Reading a Helical Groove: A Minibinder on a HEPN Domain

The target is a HEPN domain-containing protein from an unclassified member of the Euryarchaeota. The site poses a mixed chemical problem. Its floor is greasy, built from helix residues such as A84, L85, P88, V91, A92 and L106. Around it stand charged residues, K81, R94, K101 and R105 on one side of the ledger and D65 and D97 on the other, plus a loop, G99 to I102, with exposed backbone. A binder has to bury oil without stranding charge.

No experiment stands behind this talk: the structures and all effects on binding come from a model's predictions.

Target sequence: MARRKSSLAASEEWFRKARRNLRVANANLDAGFVDVAAFYAQQAAEFALKALQIHRTGQFGRIHDLTRLSRELSAPPRILKLAALVTPAYVAARYPDAGGKITRRLAESMMEAARRIVRWVRRQMV

Our starting binder has 69 residues. Helix 1 and helix 2 supply most of the contacts, a loop after helix 2 adds a few, and the chain ends in an acidic tail.

Starting binder sequence: QDVFYFLLSLLKKAAENGGFFLDDFPYIIDVFFEAGFLTPEEYKALMDFYNTIVKASKSSDDDDDDDDD

Predicted starting complex, target first:
């Protein structure tokens, strides 16, 4: 009982942070920092999926691969595809010397993908 | 073009770092192609490069496991 209440509170806090990460992503996109926007879009999706993991199991793992995390949560194929779309933003942030760039068009698509993942998670948690 | 070089650069970095998160790259490439970010030629080039990395990784694994002194 006490552990379950603590897990629900933690789940809600991770979800609140996911929504905050979407706001940060949008502000950075508007300011022209498309790589930062893409990273925070990925972080929003990750935090939302981890909120769902805590909601269902009381624990979360250290998975940063969102397609693996989404599969573990039994997400439908459309959510798996959205997770795959945002995953490269995490990889790019980890290797800033890789040389490739995230275009504005790609960052906008990653943000929309993250919004859809966050919306899906909310529906799973009610 | 720009998305192609972006994914290619990440794939090269994954190869340099011991194949970390390589397993999902074929799915990622498929999704980017379906979303209209890649031409058929770019899709093929990324998949061909991925397969080269996987072949190199499998050769290394075989060497490590089969030689117990």
């Amino acid at each position: 009982m006490a552990r379950r209440k603590s897990s629900l509170a933690a789940s809600e806090e991770w979800f609140r942070k996911a929504r905050r990460n979407l706001r940060v992503a949008n502000a950075n996109l508007d300011a022209g920092f498309v790589d930062v926007a893409a990273f925070y879009a990925q972080q929003a999706a990750e935090f939302a999926l981890k909120a769902l993991q805590i909601h269902r199991t009381g624990q979360f793992g250290r998975i940063h691969d969102l397609t693996r995390l989404s599969r573990e949560l039994s997400a439908p194929p459309r959510i798996l595809k959205l997770a795959a779309l945002v995953t490269p933003a995490y990889v790019a942030a980890r290797y800033p010397d890789a040389g490739g760039k995230i275009t504005r068009r790609l960052a906008e698509s990653m943000m929309e993908a993250a919004r859809r993942i966050v919306r899906w998670v909310r529906r799973q948690m009610v | 073009q720009d998305v192609f070089y972006f994914l290619l650069s990440l794939l090269k970095k994954a190869a340099e770092n011991g194949g970390f998160f390589l397993d999902d790259f074929p799915y990622i490439i498929d999704v980017f192609f379906e979303a209209g970010f890649l031409t058929p030629e770019e899709y093929k080039a990324l998949m061909d490069f991925y397969n080269t990395i996987v072949k190199a990784s499998k050769s290394s694994d075989d060497d490590d496991d089969d030689d117990d002194d």

This is the first parent sequence. A variant replaces it only when it is superior by the score.

1. The first mutation is V31S, in helix 2. In the parent sequence, V31 lies against target K81 and A84. The variant is inferior by the score, so the parent stays. S31 now makes a side-chain hydrogen bond to the backbone of K81, but the contact with A84 is gone. Probably one polar contact does not repay the lost hydrophobic one.

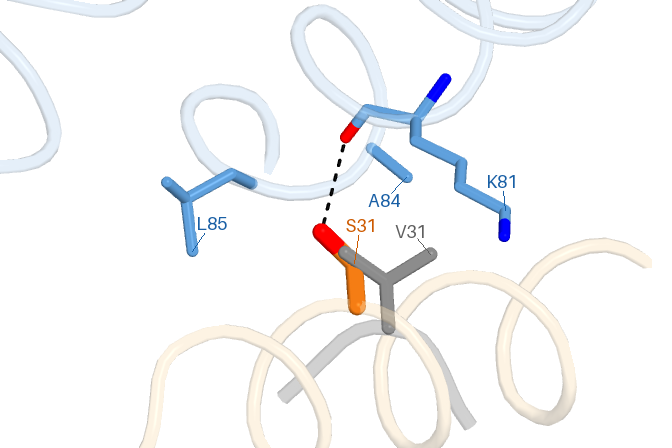
Close-up of V31S near target K81, A84 and L85, with the old side chain gray, the new one orange and the target's residues blue. Here and below, any dashes link polar atoms that lie close in one sampled model; the text counts only contacts that most of the models share.

2. Next comes L10K, in the middle of helix 1. L10 sits on the greasy floor, touching target P88, V91 and A92. The variant is predicted to impair binding severely, and the parent is kept. The model finds no placement it trusts, so there are no new contacts to read. A likely reason is that lysine's charge is costly to bury among nonpolar residues.

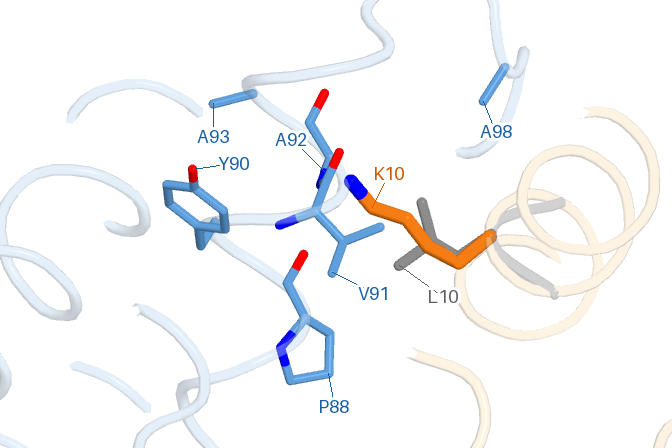
Close-up of L10K, laid onto the earlier design's pose, near target P88, V91 and A92.

3. D23Y is in helix 2, where D23 has no lasting contact with the target. This variant is expected to be a stronger binder, and it becomes the parent sequence. Y23 reaches target D65, T87, Y90 and V91. The neighbouring binder residue F21 loses V91, while I28 gains P88. The gain plausibly comes from replacing an idle charge with a broad aromatic surface.

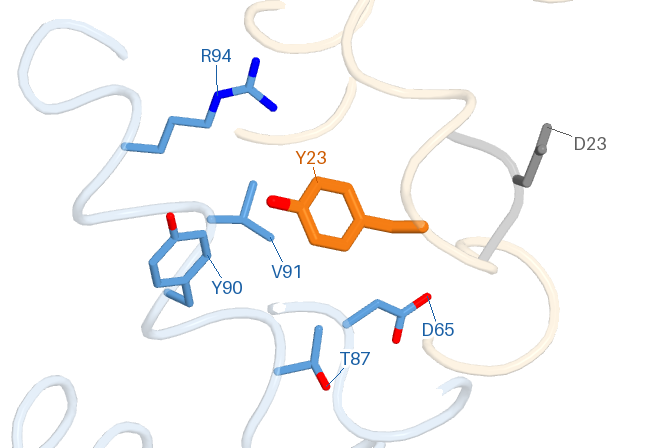
Close-up of D23Y, with the old binder laid onto the new pose, near target D65, T87, Y90 and V91.

4. Three helix 2 mutations arrive together: L22Q/Y23N/I28V. L22 only grazes target D65 and R94; Y23 has the contacts just described; I28 lies on A84, T87 and P88. Against the new parent, the variant is expected to reduce affinity, and it is set aside. N23 keeps only faint contacts, and V28 no longer reaches T87. Less buried surface is a fair explanation, though the three effects cannot be separated.

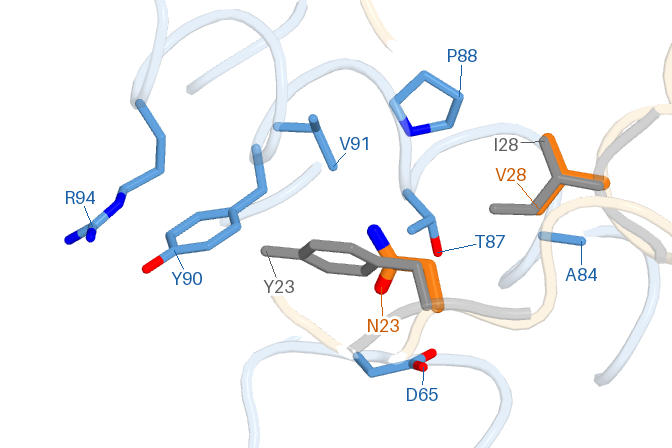
Close-up of Y23N and I28V near target A84, T87, P88, Y90 and V91.

5. F6L/Y23L/D69Q touches both helices and the tail. F6, in helix 1, packs against target P88, A92, K101, I102 and L106; Y23 is as before; D69 contacts nothing. By the score this variant is far inferior, and the parent stands. L6 loses P88 and L106, and L23 keeps only D65. Both exchanges remove an aromatic ring, which may be the common cost, but neither is tested alone here.

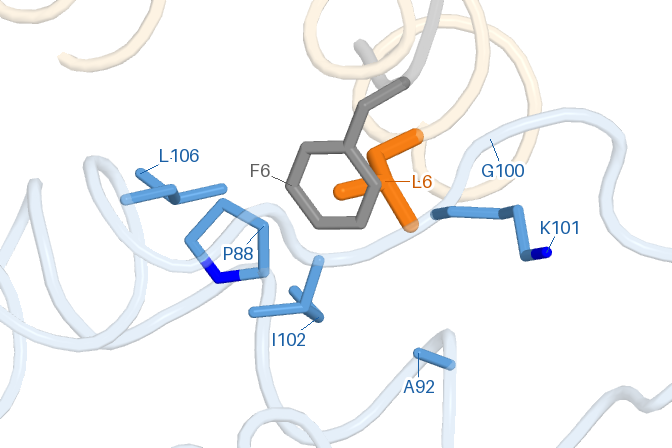
Close-up of F6L near target P88, A92, K101, I102 and L106.

6. K13N is a single mutation in helix 1. K13 touches target Y95, D97 and A98, and forms a salt bridge with D97. The variant is expected to be a much weaker binder, so K13 remains. N13 still meets Y95 and A98, but D97 loses its partner. Asparagine is neutral, and the missing charge pair is the simplest reading. The binder's S9 also loses its hydrogen bond to the backbone of G100.

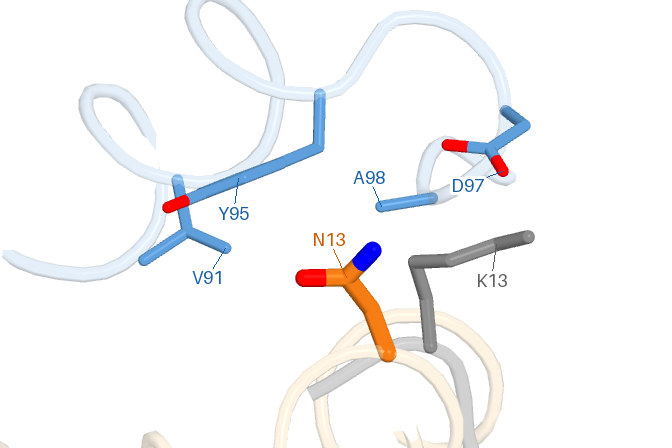
Close-up of K13N near target Y95, D97 and A98.

7. Now the acidic tail: D65E. This is the binder's own D65, not the target's, and it makes no lasting contact. The score barely moves, and the parent is retained. E65 contacts nothing either. The mutation keeps the negative charge at a place away from the interface, so a neutral result is unsurprising.

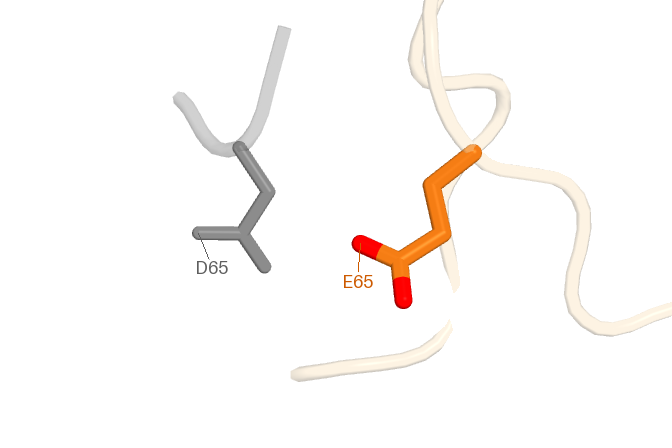
Close-up of D65E in the binder's tail, with the old binder laid onto the new pose; no target residue is close enough to be drawn.

8. D24W/E34Q/F37D changes three contact residues. In helix 2, D24 pairs with target R71 and E34 with K81, both as salt bridges. F37, in the following loop, packs on L85, R105, L106 and S109. The variant is predicted to impair binding badly and goes no further. Its modelled placement is too uncertain to interpret. Two acids are neutralized and a charge replaces a greasy ring, so any of the three could contribute.

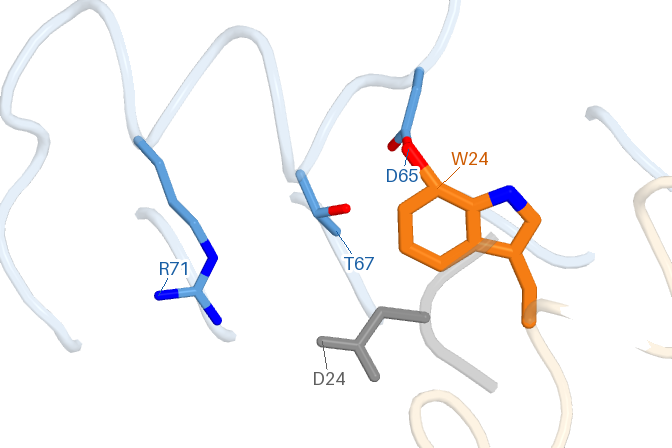
Close-up of D24W near target D65, T67 and R71.

9. D2E/F6L/F37L works at the start of helix 1 and in the loop after helix 2. D2 touches target T103; F6 and F37 have the packing already described. This one is far inferior by the score, and the parent holds. E2 moves to K101, L6 keeps P88 and I102 but loses L106, and L37 merely grazes L106. Leucine is smaller than phenylalanine, so lost packing is a reasonable suspect at both sites.

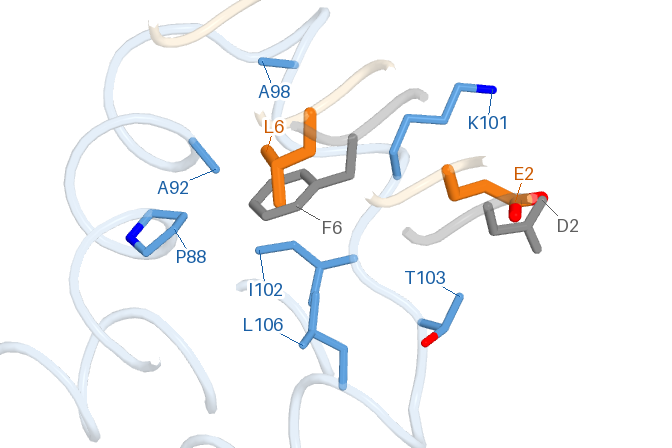
Close-up of F6L and D2E near target P88, A92, K101, I102 and T103.

10. D68A returns to the tail, where D68 has no lasting target contact. Predicted binding is essentially unchanged, and the parent continues. A68 is equally idle. Here a negative charge is actually removed, and since it faces no target residue, the small effect makes sense.

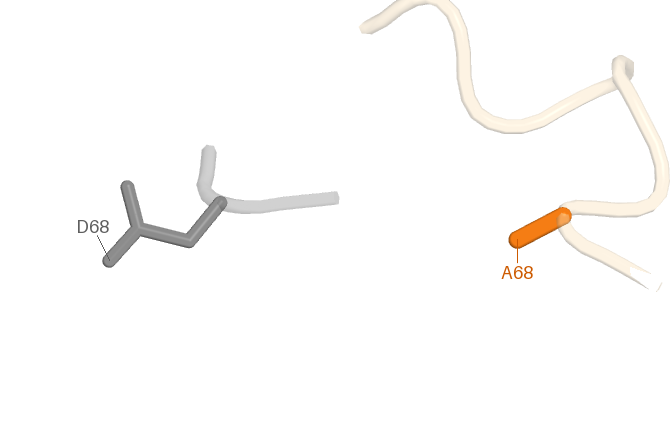
Close-up of D68A in the binder's tail, with the old binder laid onto the new pose; no target residue is close enough to be drawn.

11. D2P/A14L/G19D spans helix 1 and the loop that follows it. D2 touches target T103, A14 touches Y95, and G19 only brushes Y95. The variant is predicted to improve binding, and all three mutations enter the parent sequence. P2 keeps T103, L14 moves onto V91, and D19 gains a salt bridge with R94 and a hydrogen bond to Y95. Added greasy surface and a new charge pair both fit the gain, but the credit cannot be divided. F21 also picks up target H64, D65 and T87, while Y23 gives up D65, T87 and V91.

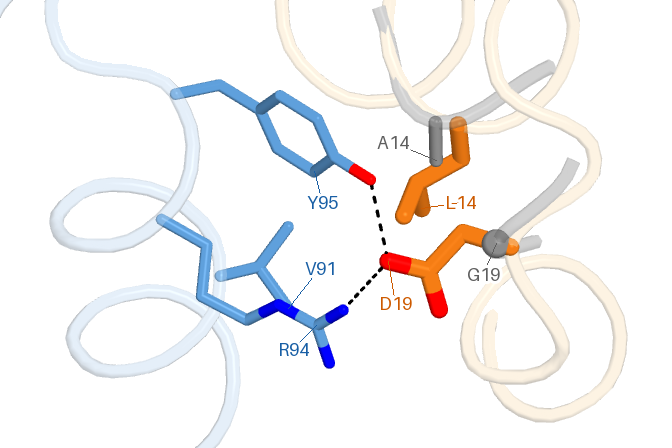
Close-up of G19D and A14L near target V91, R94 and Y95.

12. On this new parent, D65E is tried again in the binder's tail. The residue still has no lasting contact. Again the score is about level, and the parent is unchanged. E65 touches nothing, consistent with a like-for-like charge swap outside the interface.

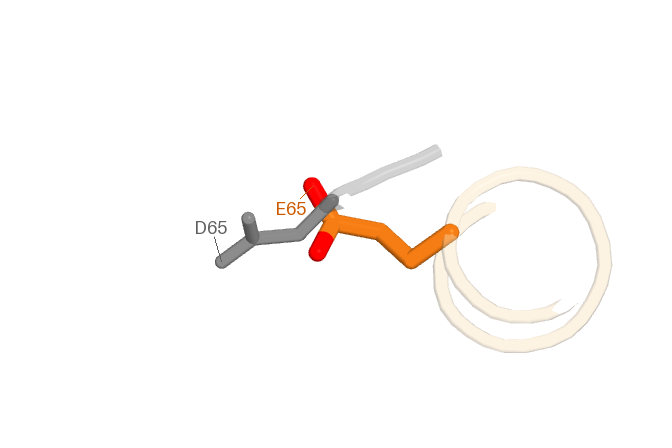
Close-up of D65E in the binder's tail; no target residue is close enough to be drawn.

13. L10Q/F21L/D66E combines helix 1, helix 2 and the tail. L10 covers target P88, V91 and A92; F21 now covers H64, D65, T87, Y90 and V91; D66 is idle. The variant is expected to reduce affinity greatly, and it is dropped. No trustworthy placement emerges. Glutamine's polarity suits the greasy floor poorly, which may be the main trouble, though F21L could add to it.

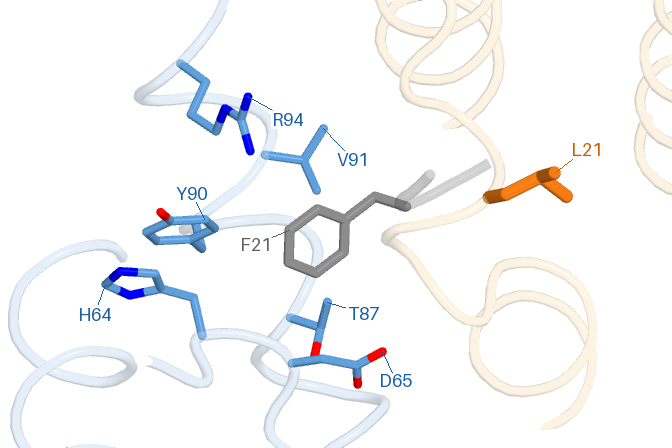
Close-up of F21L, laid onto the earlier design's pose, near target H64, D65, T87, Y90 and V91.

14. F21M/D24K/Y27V rewrites one stretch of helix 2. F21 has its five contacts, D24 sits uncomfortably near the like charge of target D65, and Y27 packs on T67, L80 and A84. By the score, variant and parent are about equal, so the parent stays. M21 keeps D65 and V91, K24 forms a salt bridge with D65, and V27 hardly meets A84. Perhaps the new charge pair offsets the lost packing; the combination cannot prove it.

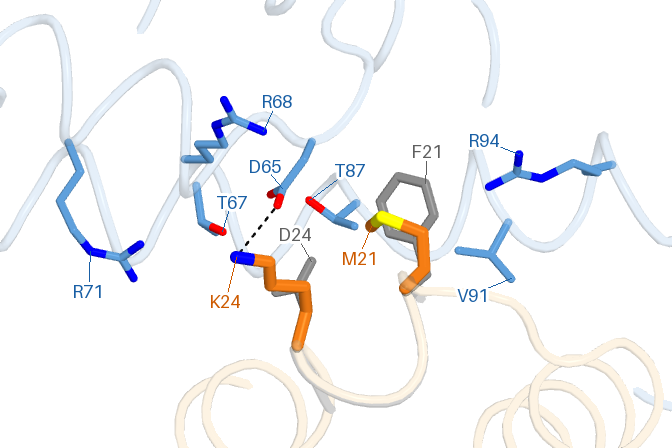
Close-up of F21M and D24K near target D65, T87 and V91.

15. Y5F/F6N/F21H alters three aromatic positions. In helix 1, Y5 rests on target G99 and G100, and F6 holds its usual pocket of P88, A92, K101, I102 and L106; F21 is in helix 2. The variant is expected to be a far weaker binder, and the parent survives. F5 makes no steady contact, N6 retains only a hydrogen bond to the backbone of K101, and H21 keeps Y90 and V91. Swapping a greasy ring for a small polar group at position 6 likely hurts.

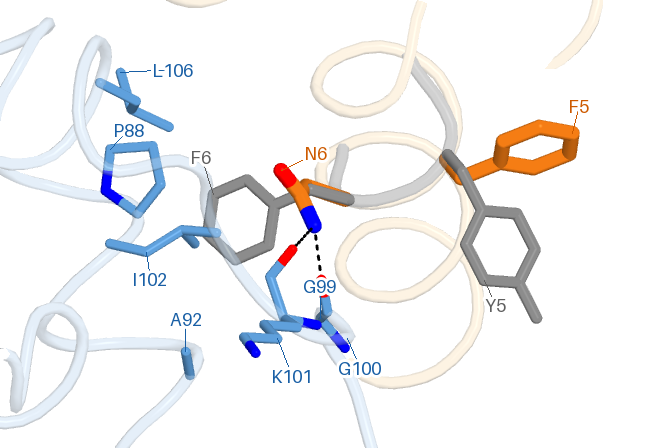
Close-up of F6N and Y5F near target P88, G99, G100, K101, I102 and L106.

16. N17L/F21Y/I28F makes three conservative-looking contacts larger or greasier, or adds a hydroxyl. N17, at the end of helix 1, touches target Y95; F21 and I28 pack as before. The variant is inferior by the score, and the parent is kept. L17 still meets Y95, F28 keeps all its partners, and Y21 loses only H64. Elsewhere K13 loses its packing on D97, and L7 leaves P88. These contacts do not clearly explain the result.

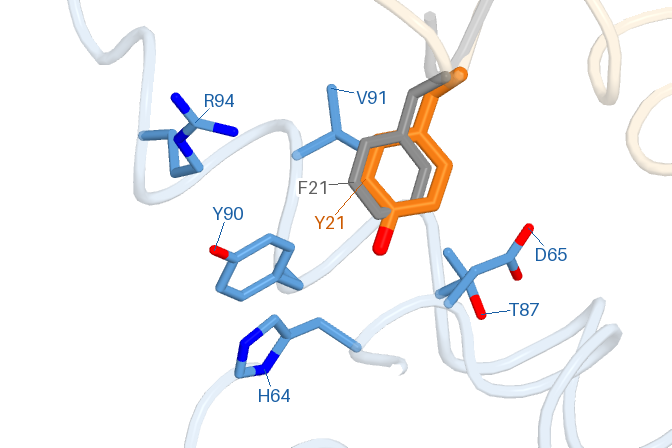
Close-up of F21Y near target H64, D65, T87, Y90 and V91.

17. Y5F/L10E/F21L revisits three known contact sites: Y5 on target G99 and G100, L10 on the greasy floor, F21 on its patch around Y90. Binding is predicted to be strongly impaired, and the parent remains. The modelled placement is again unreliable. Burying glutamate's charge where L10 sat is the likeliest problem, with the other two unresolved.

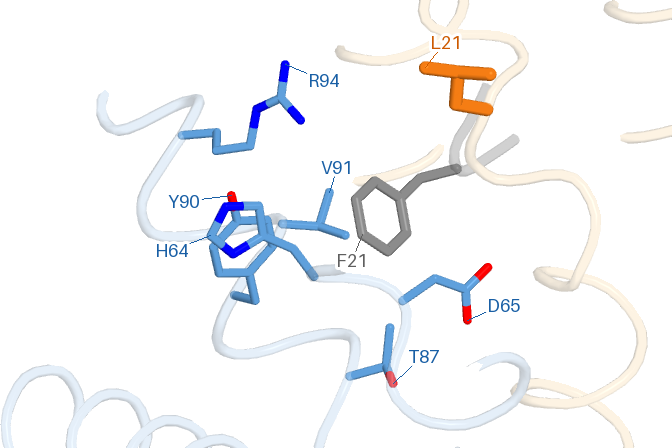
Close-up of F21L, laid onto the earlier design's pose, near target H64, D65, T87, Y90 and V91.

18. L10A/N17H/F32M mixes both helices. L10 and N17 are familiar; F32, in helix 2, packs on target L85, P88 and L106. The variant is far inferior by the score and is not adopted. M32 and H17 keep their partners, but A10 barely meets V91. Alanine is nonpolar yet small, so lost bulk at position 10 is the plausible cause.

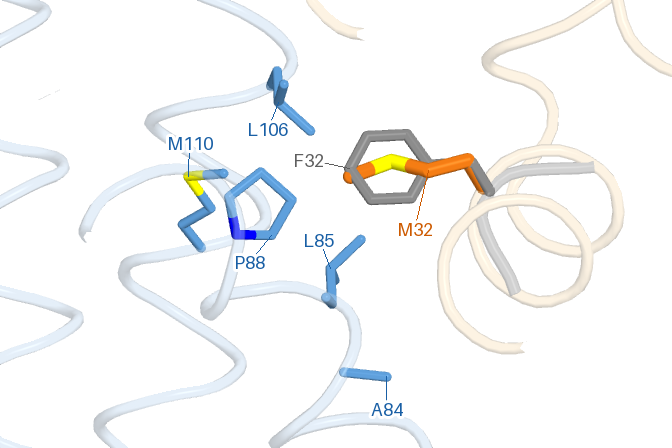
Close-up of F32M near target L85, P88 and L106.

The best design is therefore the parent from variant 11, carrying D2P/A14L/G19D/D23Y. It is predicted to bind far better than the starting sequence.

Final binder sequence: QPVFYFLLSLLKKLAENGDFFLYDFPYIIDVFFEAGFLTPEEYKALMDFYNTIVKASKSSDDDDDDDDD

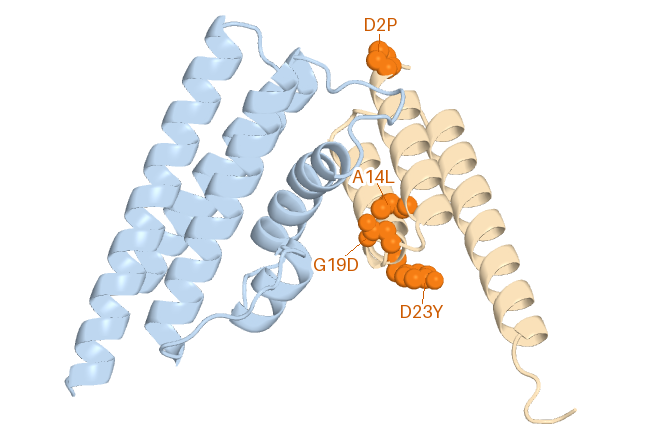
The whole final complex, with the target pale blue, the binder pale orange and the side chains that differ from the start shown as orange spheres.

So what does this target want? The predictions favor a large hydrophobic side chain at position 10, above P88, V91 and A92. Lysine fails there alone, and glutamine, glutamate and alanine fail in company, so neither polarity nor small size seems welcome. Position 13 wants a positive charge facing D97, and position 31 prefers valine's greasy surface to serine.

Position 6 appears to want phenylalanine, since leucine and asparagine both accompany large losses, but never alone. F37 looks similar, with the same caution. At position 23, tyrosine clearly beats aspartate in the starting context, even though F21 later takes over much of its patch. F21 itself is less settled: methionine appears in a neutral combination, while tyrosine, histidine and leucine appear only in losing ones.

Around the rim, matched charges are the sensible aim: D19 with R94, E34 with K81. These remain suggestions, because neither was tested alone. In the tail, binder D65 and D68 tolerate the changes tried, so effort is better spent on the two helices. Above all, avoid placing charge or polarity on the greasy floor, and avoid trimming the side chains that fill it.